This site asks a small binder to solve two chemical problems at once. One part of the target's surface is a loop rich in small and polar residues, where a binder has to satisfy exposed backbone as well as side chains. Next to it are greasy strand and loop patches, edged with lysine and arginine, which call for well-fitted nonpolar groups and perhaps some negative charge. The target is a putative restriction endonuclease domain-containing protein from Gammaproteobacteria, and the binder is an 82-residue minibinder. Nothing here was measured in a lab: the structures and the binding effects are all computational predictions.

Target: MNTDEVLLIEPKPQSEVNPLHSYNQGYIQGNLLVALRQQTKYSVIPTVTIDIKGTDYIPDISIYPQREKGLLAEDLIKMTEMPLVAIEVLSPTQGTQEILKKFKTFFEAGIQSCWLIEPVAKAVIVSDFKNRLTFNSNEVIDEVADIHLPVEDIFG
Starting binder: NEKYDSENGDLYYKNESGDSAKIFKNDDGDLMLSIYTKYDDDDYPFVIVSKNLSGYTDEEIQELVDQLRSSYELVYSSSSAQ

Predicted complex (target, then binder):
């Protein structure tokens, strides 16, 4: 009998798990970008990569301090500077537990507040190191970043 | 596809990530949506979203139920008590 048979472990597809967004995530993200850019003085940046201790994260929206110029003179593929705020729109394939765990990493890295957008309930959960507040009517309020915007502008 | 009827009692949903969602009537008779999660492998879930649906039309409630189906699996319905 041939004892040299190599166990062929079927290689897992080498496809990187690309971030996939649902239609509703994209719809909400678009509304949120418009609303934030109209109501804040910050740089509101979709899908930039941030590097935390060698691990890449891609918040749906990152909020950085306003720059004098819009574009960087030297473009950056990854930010080692942390945003003030990171925002995640929950996909149909994600749970809130997963995102809350990610937010803990973000806070430890110096991100000051994190938003979780929950599309089914049309709710926004704004968190920092100490507090978590849920907004599902009237206005979202992030006191750390001094951001106030109508919930209807996000989900409308 | 499930058609929601508010007289049918509670609906419980679960997603693969361990979140739960419940549609139910509270003590005042208002229809509610609660989403539960838990933290750091704690066995005690907490409500991360609580929303009163009393201002929703029947069509809006059906849309919400349809959206739950895209992210959650229905686990339990108490409507069969008849």
């Amino acid at each position: 009998m041939n004892t040299d048979e190599v166990l062929l472990i079927e290689p897992k597809p080498q496809s990187e798990v690309n971030p996939l967004h649902s239609y509703n995530q994209g719809y909400i993200q678009g509304n949120l970008l418009v609303a934030l850019r109209q109501q804040t003085k910050y740089s509101v940046i979709p899908t930039v990569t941030i590097d935390i201790k060698g691990t890449d994260y891609i918040p749906d929206i990152s909020i950085y301090p306003q720059r004098e110029k819009g574009l960087l003179a030297e473009d950056l593929i990854k930010m080692t500077e942390m945003p003030l705020v990171a925002i995640e729109v929950l996909s149909p394939t994600q749970g809130t537990q997963e995102i809350l765990k990610k937010f803990k990493t973000f806070f430890e890295a110096g991100i000051q507040s994190c938003w979780l957008i929950e599309p089914v309930a049309k709710a926004v959960i704004v968190s920092d190191f100490k507090n978590r507040l849920t907004f599902n009517s009237n206005e979202v309020i992030d006191e750390v970043a001094d951001i106030h915007l109508p919930v209807e502008d996000i989900f409308g | 596809n499930e058609k929601y009827d508010s007289e049918n009692g509670d609906l419980y949903y679960k997603n693969e990530s361990g979140d739960s969602a419940k549609i139910f009537k509270n003590d005042d008779g208002d229809l509610m949506l609660s989403i539960y999660t838990k933290y750091d492998d704690d066995d005690y879930p907490f409500v991360i979203v609580s929303k009163n649906l009393s201002g929703y039309t029947d069509e809006e409630i059906q849309e919400l139920v349809d959206q739950l189906r895209s992210s959650y699996e229905l686990v339990y319905s108490s409507s069969s008590a008849q």

In the starting model, binder strands ran along the target's 116-136 region, binder S17 and D19 met the target's 95-97 stretch, and the binder's first helix lay over target P92 and V120. That was the first parent sequence. Each mutant below is compared with the parent sequence of its moment.

## Mutant 1

The edits were G18->Q/D19->N/Y39->N/D40->E. Binder D19, on strand 2, packed on target G95 and T96 and hydrogen-bonded to T96 through both its side chain and its backbone. Loop residue Y39 packed on target L100, while G18 and D40 had no steady contact.

This mutant ranked far worse, so the parent sequence stayed as it was. The model could not place it with confidence, so new contacts can't be read. One plausible factor is that N19 had lost the negative charge of D19.

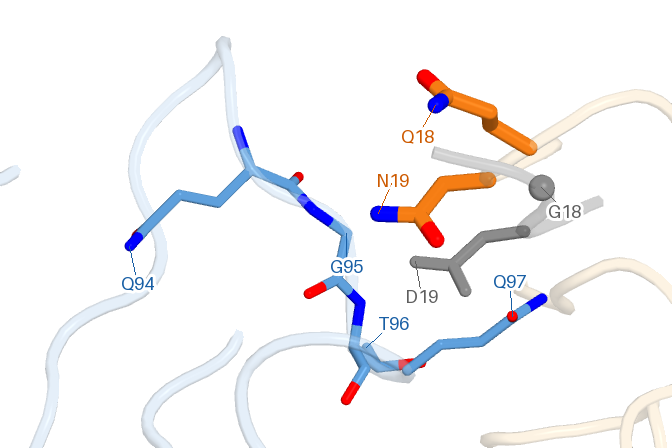
Close-up of D19->N and G18->Q, laid onto the earlier design's pose, near target G95, T96 and Q97, with old side chains gray, new ones orange and target residues blue. Each close-up shows one of several predicted models, with close polar atoms joined by dashes; only those that persist from model to model count as bonds in the text.

## Mutant 2

Next came I35->F/S50->A/L68->Y/S70->W. Binder I35 packed on target E118, and L68, on the helix, packed on target V120. S50 made a hydrogen bond to target N136 through its own backbone, and S70 only grazed target P92.

Predicted affinity decreased by a large margin, and none of the edits was kept. No trustworthy placement emerged. Three of the edits added aromatic bulk, which may have been more than the interface could absorb.

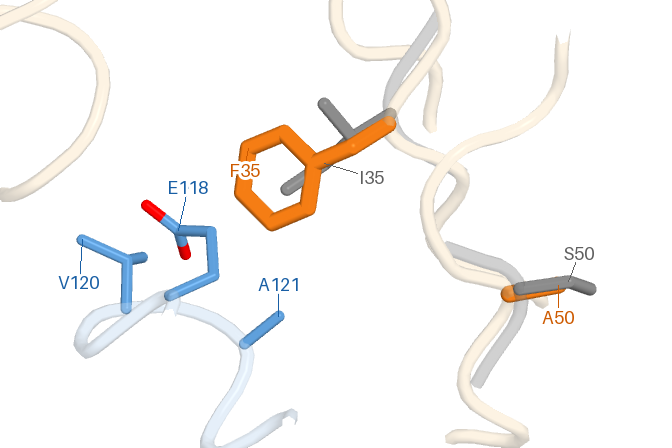
Close-up of I35->F and S50->A, with target E118, V120 and A121.

## Mutant 3

This mutant carried K51->M/L68->Q. The side chain of binder K51, on strand 4, hydrogen-bonded to the backbone of target A121, and the residue packed on target N136. L68 packed on target V120.

It was predicted to bind far worse, and the parent sequence was retained. The predicted pose was too uncertain to interpret. Methionine cannot replace lysine's polar hydrogen bond, and glutamine put a polar group where a greasy one had been; either could have contributed.

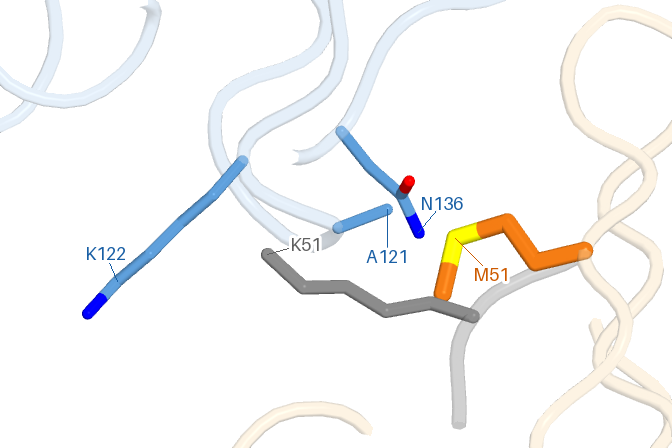
Close-up of K51->M, with target A121, K122 and N136.

## Mutant 4

The edits were D19->E/F46->I/I48->W. D19 held target G95 and T96 as before, and F46 packed on target R132. I48 packed on target L100, I125 and R132, with a backbone hydrogen bond to target T134.

The combination was predicted to be strongly deleterious and was dropped. Again the model settled on no reliable arrangement. Tryptophan is much larger than isoleucine, so crowding at position 48 is a reasonable suspicion, but the three edits can't be separated here.

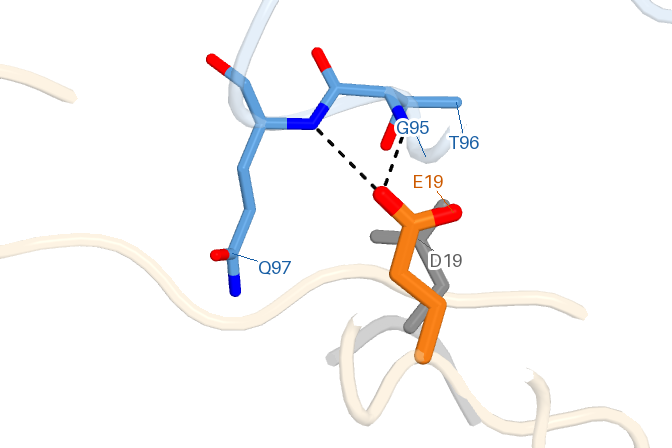
Close-up of D19->E, with target G95, T96 and Q97.

## Mutant 5

Here the edits were F46->Y/I48->W/L64->F/L68->I. F46 and I48 had the strand contacts just described, L68 packed on target V120, and L64 merely brushed that same valine.

This one ranked worse, though not drastically, and the parent sequence did not change. W48 kept only a light touch on target T134, and Y46 exchanged its packing for a backbone hydrogen bond to target R132. F64 and I68 touched target V120 only lightly. I35 gained packing on V120, but T37 lost its hydrogen bond to target T96 and K51 its packing on N136. The bulk of W48 probably suited the space poorly.

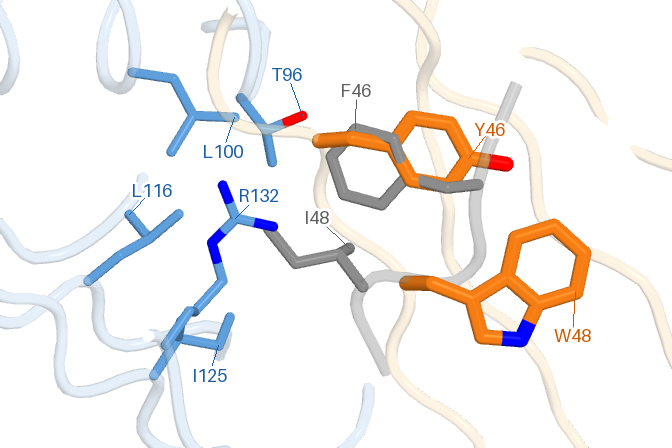
Close-up of I48->W and F46->Y, with target L100, I125 and R132.

## Mutant 6

The set was N15->I/T37->S/Y39->V/I48->P. N15 lightly touched target Q94 and G95. T37 hydrogen-bonded to target T96 and to the backbone of target Q97. Y39 packed on target L100, and I48 had its packing and its backbone hydrogen bond to T134.

Predicted affinity fell sharply, and the edits were discarded. The binder could not be positioned confidently. Proline is rigid and tends to disrupt strands, which makes I48->P a likely contributor.

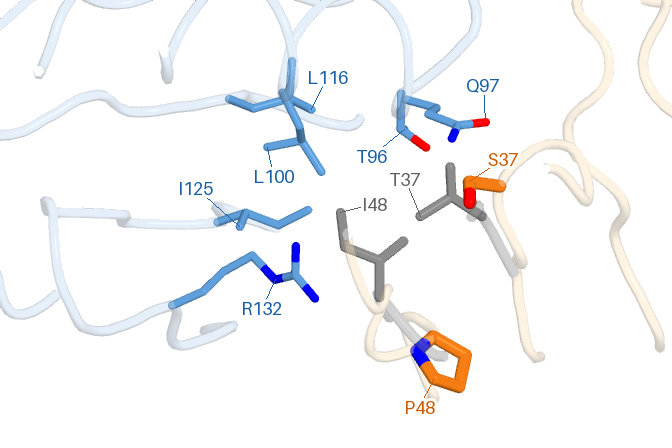
Close-up of I48->P and T37->S, with target T96, L100, I125 and R132.

## Mutant 7

Two helix edits came together: L68->A/S71->Y. L68 packed on target V120, and S71 packed on target P92.

This mutant ranked better and became the parent sequence, carrying A68 and Y71 forward. Y71 packed across target L90, S91, P92, P119 and V120, and its side chain hydrogen-bonded to the backbone of L90. A68 only skimmed V120, while L64 now packed there, V49 packed on target I125, and S17 gained a backbone hydrogen bond to target Q97. The large aromatic ring of Y71 probably covered far more surface than serine could, though the pair was not tested apart.

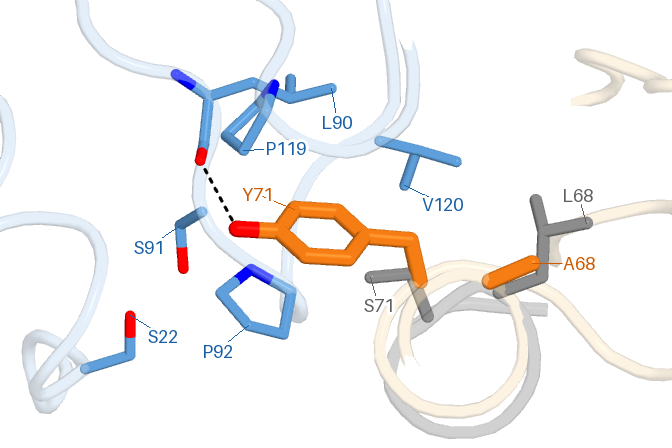
Close-up of S71->Y and L68->A, with target L90, S91, P92, P119 and V120.

## Mutant 8

The edits were G18->Q/D19->N/D40->V/Y71->F. In the new parent sequence, G18 made a backbone hydrogen bond to target Q97, D19 hydrogen-bonded to the backbones of both T96 and Q97, and D40 formed a salt bridge with target K101. Y71 had the broad contacts just described.

It was predicted to bind far worse, so A68 and Y71 stayed in an otherwise unchanged parent. The pose shifted. F71 kept the packing but lost the hydrogen bond to L90, N19 lost the one to Q97, and Q18 had no steady contact. V40 still packed on K101, but an uncharged side chain cannot form a salt bridge. Contacts to target L100, N136 and N24 disappeared elsewhere, while Y72 gained some to E118 and V120.

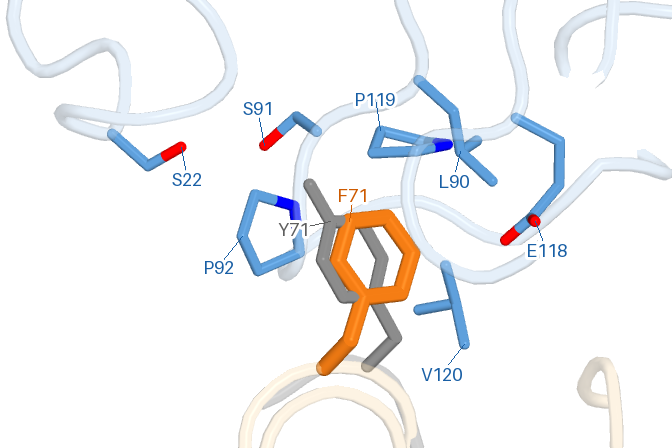
Close-up of Y71->F, with target L90, S91, P92, P119 and V120.

## Mutant 9

This mutant combined E16->K/S17->F/Q67->L. E16 had no steady contact. S17 hydrogen-bonded to the backbone of target G95 and, through its own backbone, to Q97. Q67 hydrogen-bonded to target N24 and packed on V120.

Predicted affinity increased, and K16, F17 and L67 joined the parent sequence. F17 packed on target T93, Q94 and G95, L67 still packed on V120, and K16 touched nothing steadily. Hydrogen bonds were given up at positions 17 and 67, as was Y71's to L90. The extra aromatic surface of F17 may have compensated, but no variant isolated it.

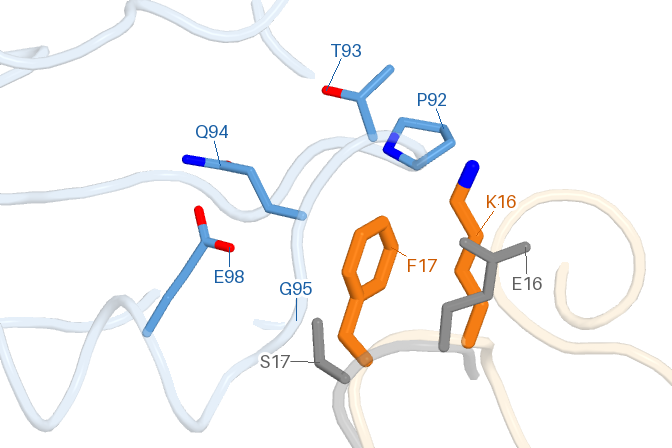
Close-up of S17->F and E16->K, with target T93, Q94 and G95.

## Mutant 10

The edits were D19->N/L67->W/A68->I. D19 packed on target G95 and T96 and hydrogen-bonded to T96. L67 packed on V120, which A68 barely reached.

The result ranked far worse, and the parent sequence stood. N19 kept its hydrogen bonds to T96 but not its packing. W67 gained packing on target N24, P119 and V120 plus a hydrogen bond to the backbone of P119, and I68 packed on V120. G18 lost its backbone hydrogen bond to Q97, and D40 its packing on K101. More helix contact evidently did not ensure a better prediction; the missing charge at position 19 may have mattered.

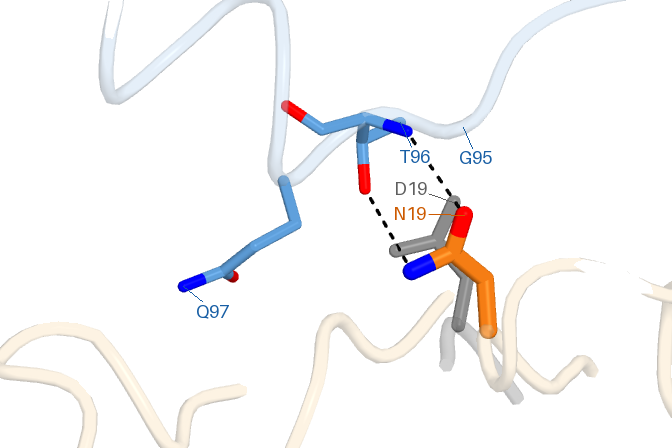
Close-up of D19->N, with target G95, T96 and Q97.

## Mutant 11

Here the edits were G18->L/K51->P. G18 contributed a backbone hydrogen bond to target Q97. K51 hydrogen-bonded to the backbone of A121 and packed on A121 and N136.

The pair was predicted to be highly deleterious, and neither edit was adopted. No dependable pose was available. Proline lacks lysine's long polar side chain and tends to disturb strands, so K51->P is a plausible source of trouble, though G18->L came with it.

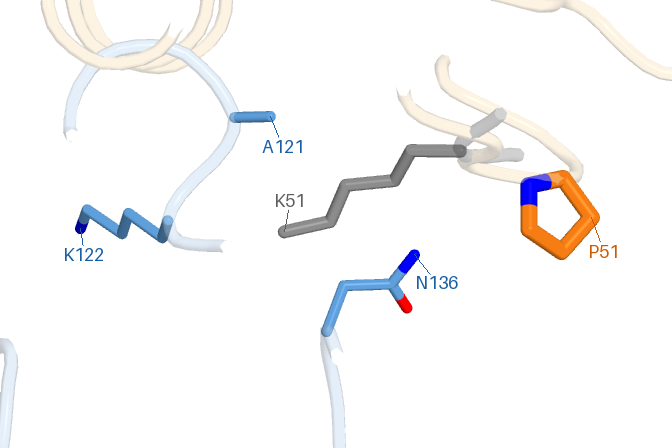
Close-up of K51->P, laid onto the earlier design's pose, with target A121, K122 and N136.

## Mutant 12

The edits were D19->Y/D40->E/Y71->S. D19 held G95 and T96, D40 packed on and formed a salt bridge with K101, and Y71 covered target L90, S91, P92, P119 and V120.

This mutant ranked far worse and left the parent sequence untouched. Its interface could not be modelled confidently. Y71->S removed a large aromatic surface, and D19->Y a negative charge; both are credible factors.

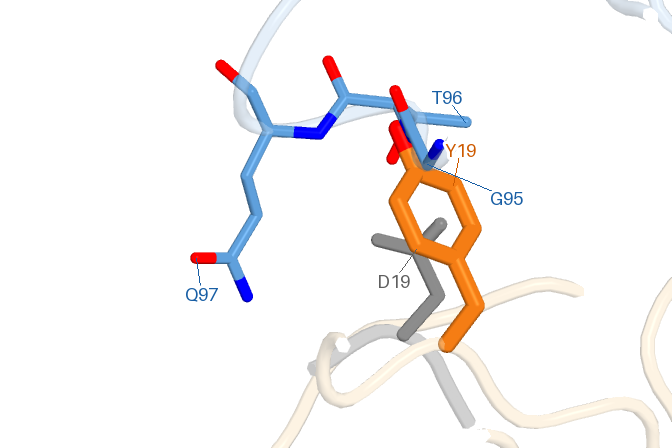
Close-up of D19->Y, laid onto the earlier design's pose, with target G95, T96 and Q97.

## Mutant 13

Four neighboring contacts were altered by T37->Y/K38->Q/Y39->E/K51->T. T37 hydrogen-bonded to target T96, and K38 packed on Q97. Y39 packed on L100 and hydrogen-bonded to R132, while K51 held A121 and N136.

It was predicted to bind worse, and the edits were set aside. Y37 packed on Q97, but Q38 and E39 had no steady contact. T51 hydrogen-bonded to N136 and no longer to the backbone of A121; threonine is shorter than lysine, which may explain that loss. D40 also lost its contacts with K101.

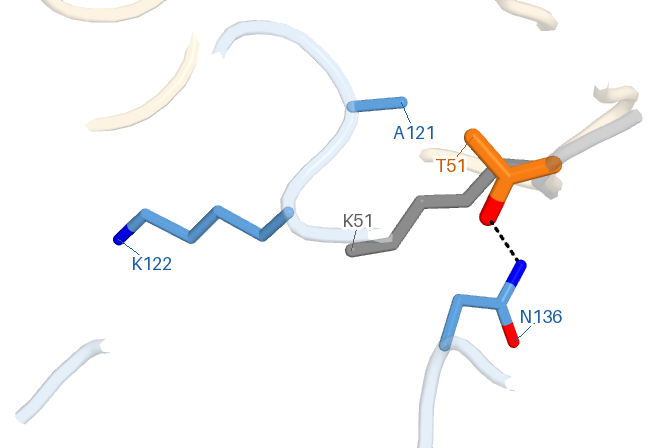
Close-up of K51->T, with target A121, K122 and N136.

## Mutant 14

The edits were D19->E/D30->K/I48->L/L64->I. D19 contacted G95 and T96, and D30 touched nothing steadily. I48 packed on target L100 and I125 with its backbone hydrogen bond to T134, and L64 packed on V120.

This mutant ranked better, so E19, K30, L48 and I64 entered the parent sequence. E19 packed on G95, T96 and Q97 and hydrogen-bonded to the side chains and backbones of T96 and Q97. L48 packed on T96 and I125 and kept the bond to T134. I64 barely met V120, K30 made no steady contact, and G18 lost its bond to Q97. Glutamate keeps aspartate's charge with a longer reach, a likely advantage here, even though D19->E had also appeared in the poorly ranked mutant 4.

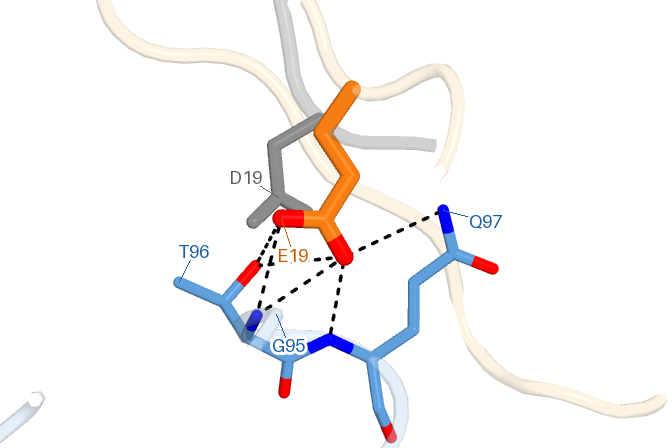
Close-up of D19->E, with the old binder laid onto the new pose, near target G95, T96 and Q97.

## Mutant 15

This time the edits were K38->A/V47->P/E73->P. K38 packed on target Q97; V47 and E73 had no steady contact.

Predicted affinity decreased, and the parent sequence was kept. A38 still packed on Q97, and P47 and P73 remained without steady contact. However, E19 lost its packing on Q97 and its hydrogen bond to that side chain, and Y39 lost its packing on L100. Proline in strand 4 may have disturbed the binder indirectly.

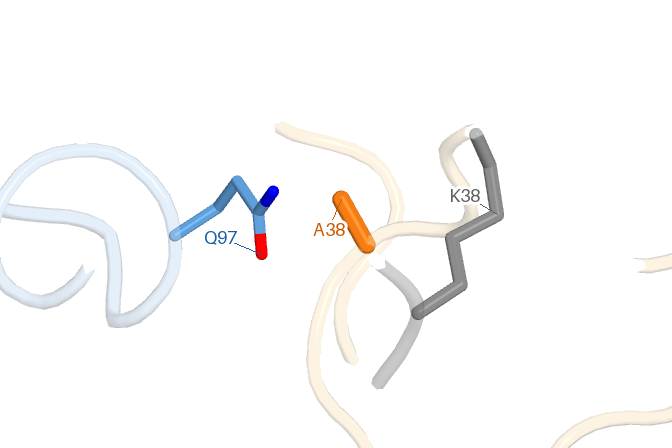
Close-up of K38->A, with the old binder laid onto the new pose, near target Q97.

## Mutant 16

The edits were D58->K/S77->I/A81->S, all at positions without steady target contact.

They were predicted to be neutral overall, and the parent sequence was not updated. The new residues made no steady contacts either, which fits the flat result. E19 did lose its hydrogen bond to the Q97 side chain, without a clear cost in the ranking.

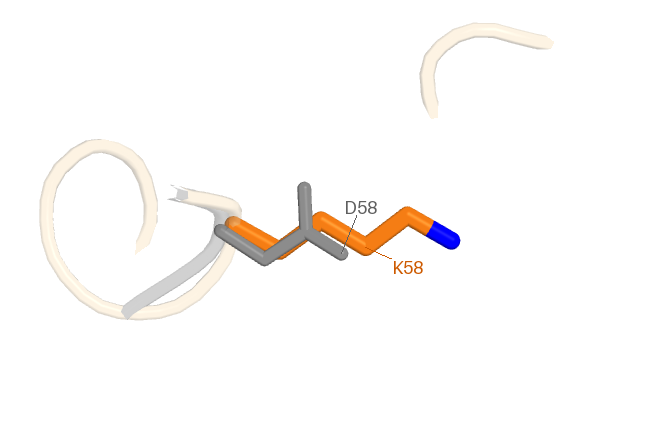
Close-up of D58->K, with no target residue close enough to be drawn.

## Mutant 17

The edits were T37->N/Y39->L/L67->Y/Y71->F. T37 hydrogen-bonded to T96, Y39 packed on L100 and hydrogen-bonded to R132, L67 lightly touched N24, P119 and V120, and Y71 had its wide packing.

The mutant ranked far worse, and its edits were dropped. N37 kept the bond to T96 and added packing, Y67 gained contacts with N24, P119 and V120, and F71 retained its packing. L39 still packed on L100 but, being nonpolar, could not hydrogen-bond to R132. E19, K38 and D40 each lost a contact too. The size of the drop exceeds what these contacts explain.

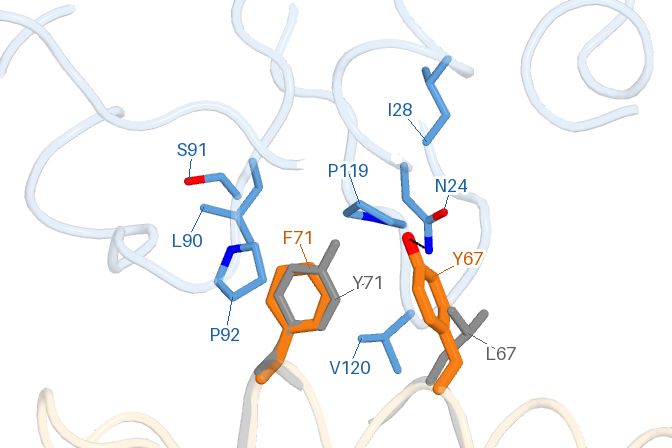
Close-up of Y71->F and L67->Y, with target N24, L90, P92, P119 and V120.

## Mutant 18

Here F17->S/I64->L/Y71->F were combined. F17 packed on T93, Q94 and G95, I64 skimmed V120, and Y71 covered its usual patch.

It was predicted to bind far worse, leaving the parent sequence in place. S17 barely met G95, consistent with the loss of a large aromatic side chain. L64 packed on V120, F71 kept its packing, and E19 lost its hydrogen bond to the Q97 side chain.

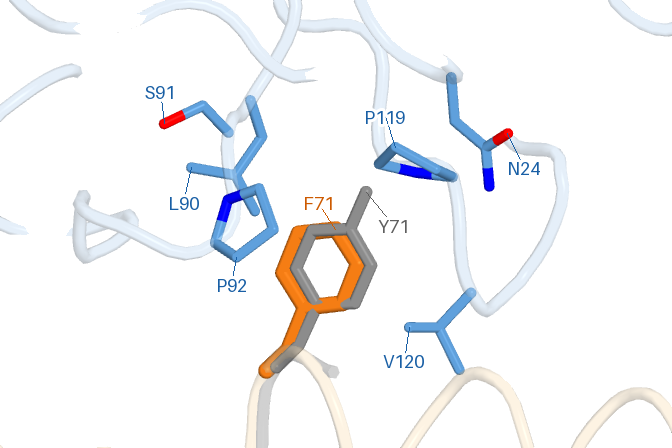
Close-up of Y71->F, with target L90, S91, P92, P119 and V120.

## Mutant 19

The last set was K16->W/T37->Q/Y71->F/Y72->E. K16 had no steady contact, T37 hydrogen-bonded to T96, Y71 packed broadly, and Y72 lightly touched V120.

Predicted affinity dropped heavily, and nothing was carried forward. Q37 moved its hydrogen bond from T96 to Q97, F71 packed as before, and W16 and E72 had no steady contact. F46 gained packing on L100, and L74 and V75 on P92, but E19 lost all its contacts with Q97. Competition from Q37 for Q97 is one possible reason.

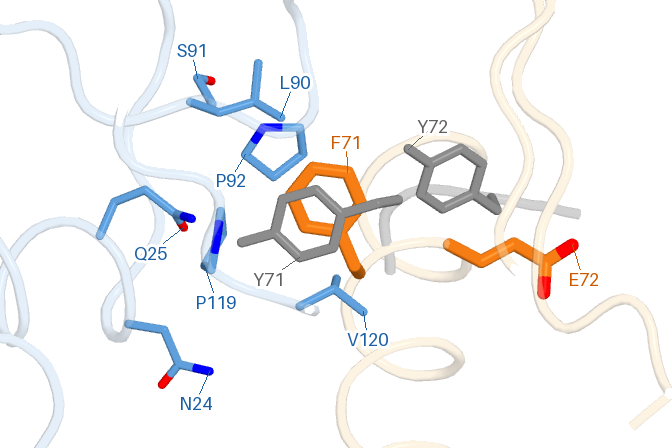
Close-up of Y71->F and Y72->E, with target L90, P92, P119 and V120.

## What this target wants from a binder

The best design overall was mutant 14, which ranked far better than the starting binder and had a confidently predicted interface.

Final binder: NEKYDSENGDLYYKNKFGESAKIFKNDDGKLMLSIYTKYDDDDYPFVLVSKNLSGYTDEEIQEIVDLARSYYELVYSSSSAQ

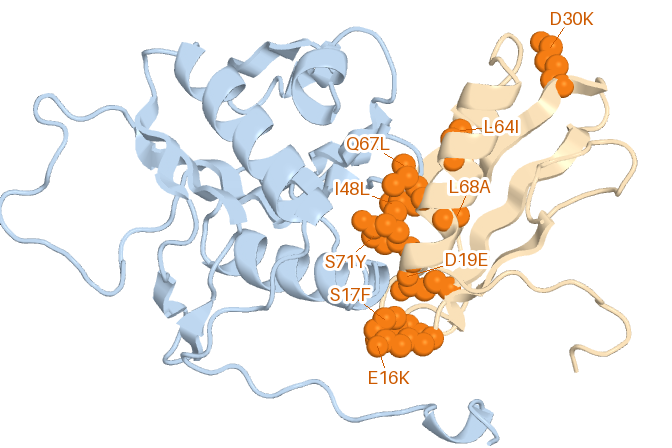
The whole final complex, with the target pale blue, the binder pale orange and the side chains that differ from the start shown as orange spheres.

The predictions favor an acidic residue at binder position 19, facing target G95, T96 and Q97. Glutamate was in the best design, while every mutant with asparagine or tyrosine there ranked far worse. Position 71 seems to want tyrosine over target L90-P92, P119 and V120. Serine gave up that surface, and phenylalanine kept the packing yet appeared only in mutants that ranked far worse, so the hydroxyl may matter in a way the contacts don't show. An aromatic at position 17 looks useful against T93-G95.

On the strands, position 48 favors a mid-sized aliphatic residue, isoleucine or leucine; tryptophan and proline are best avoided. Lysine at 51 is worth keeping for the backbone of A121, as is tyrosine at 39 for L100 and R132, threonine at 37 for T96, and aspartate at 40 for K101. No replacement at these four positions appeared in a mutant that ranked better.

Nearly all of this rests on edits made in groups, so each preference is a lead to test singly. Extra contacts alone are a poor guide: several mutants gained packing on the helix and still ranked far worse.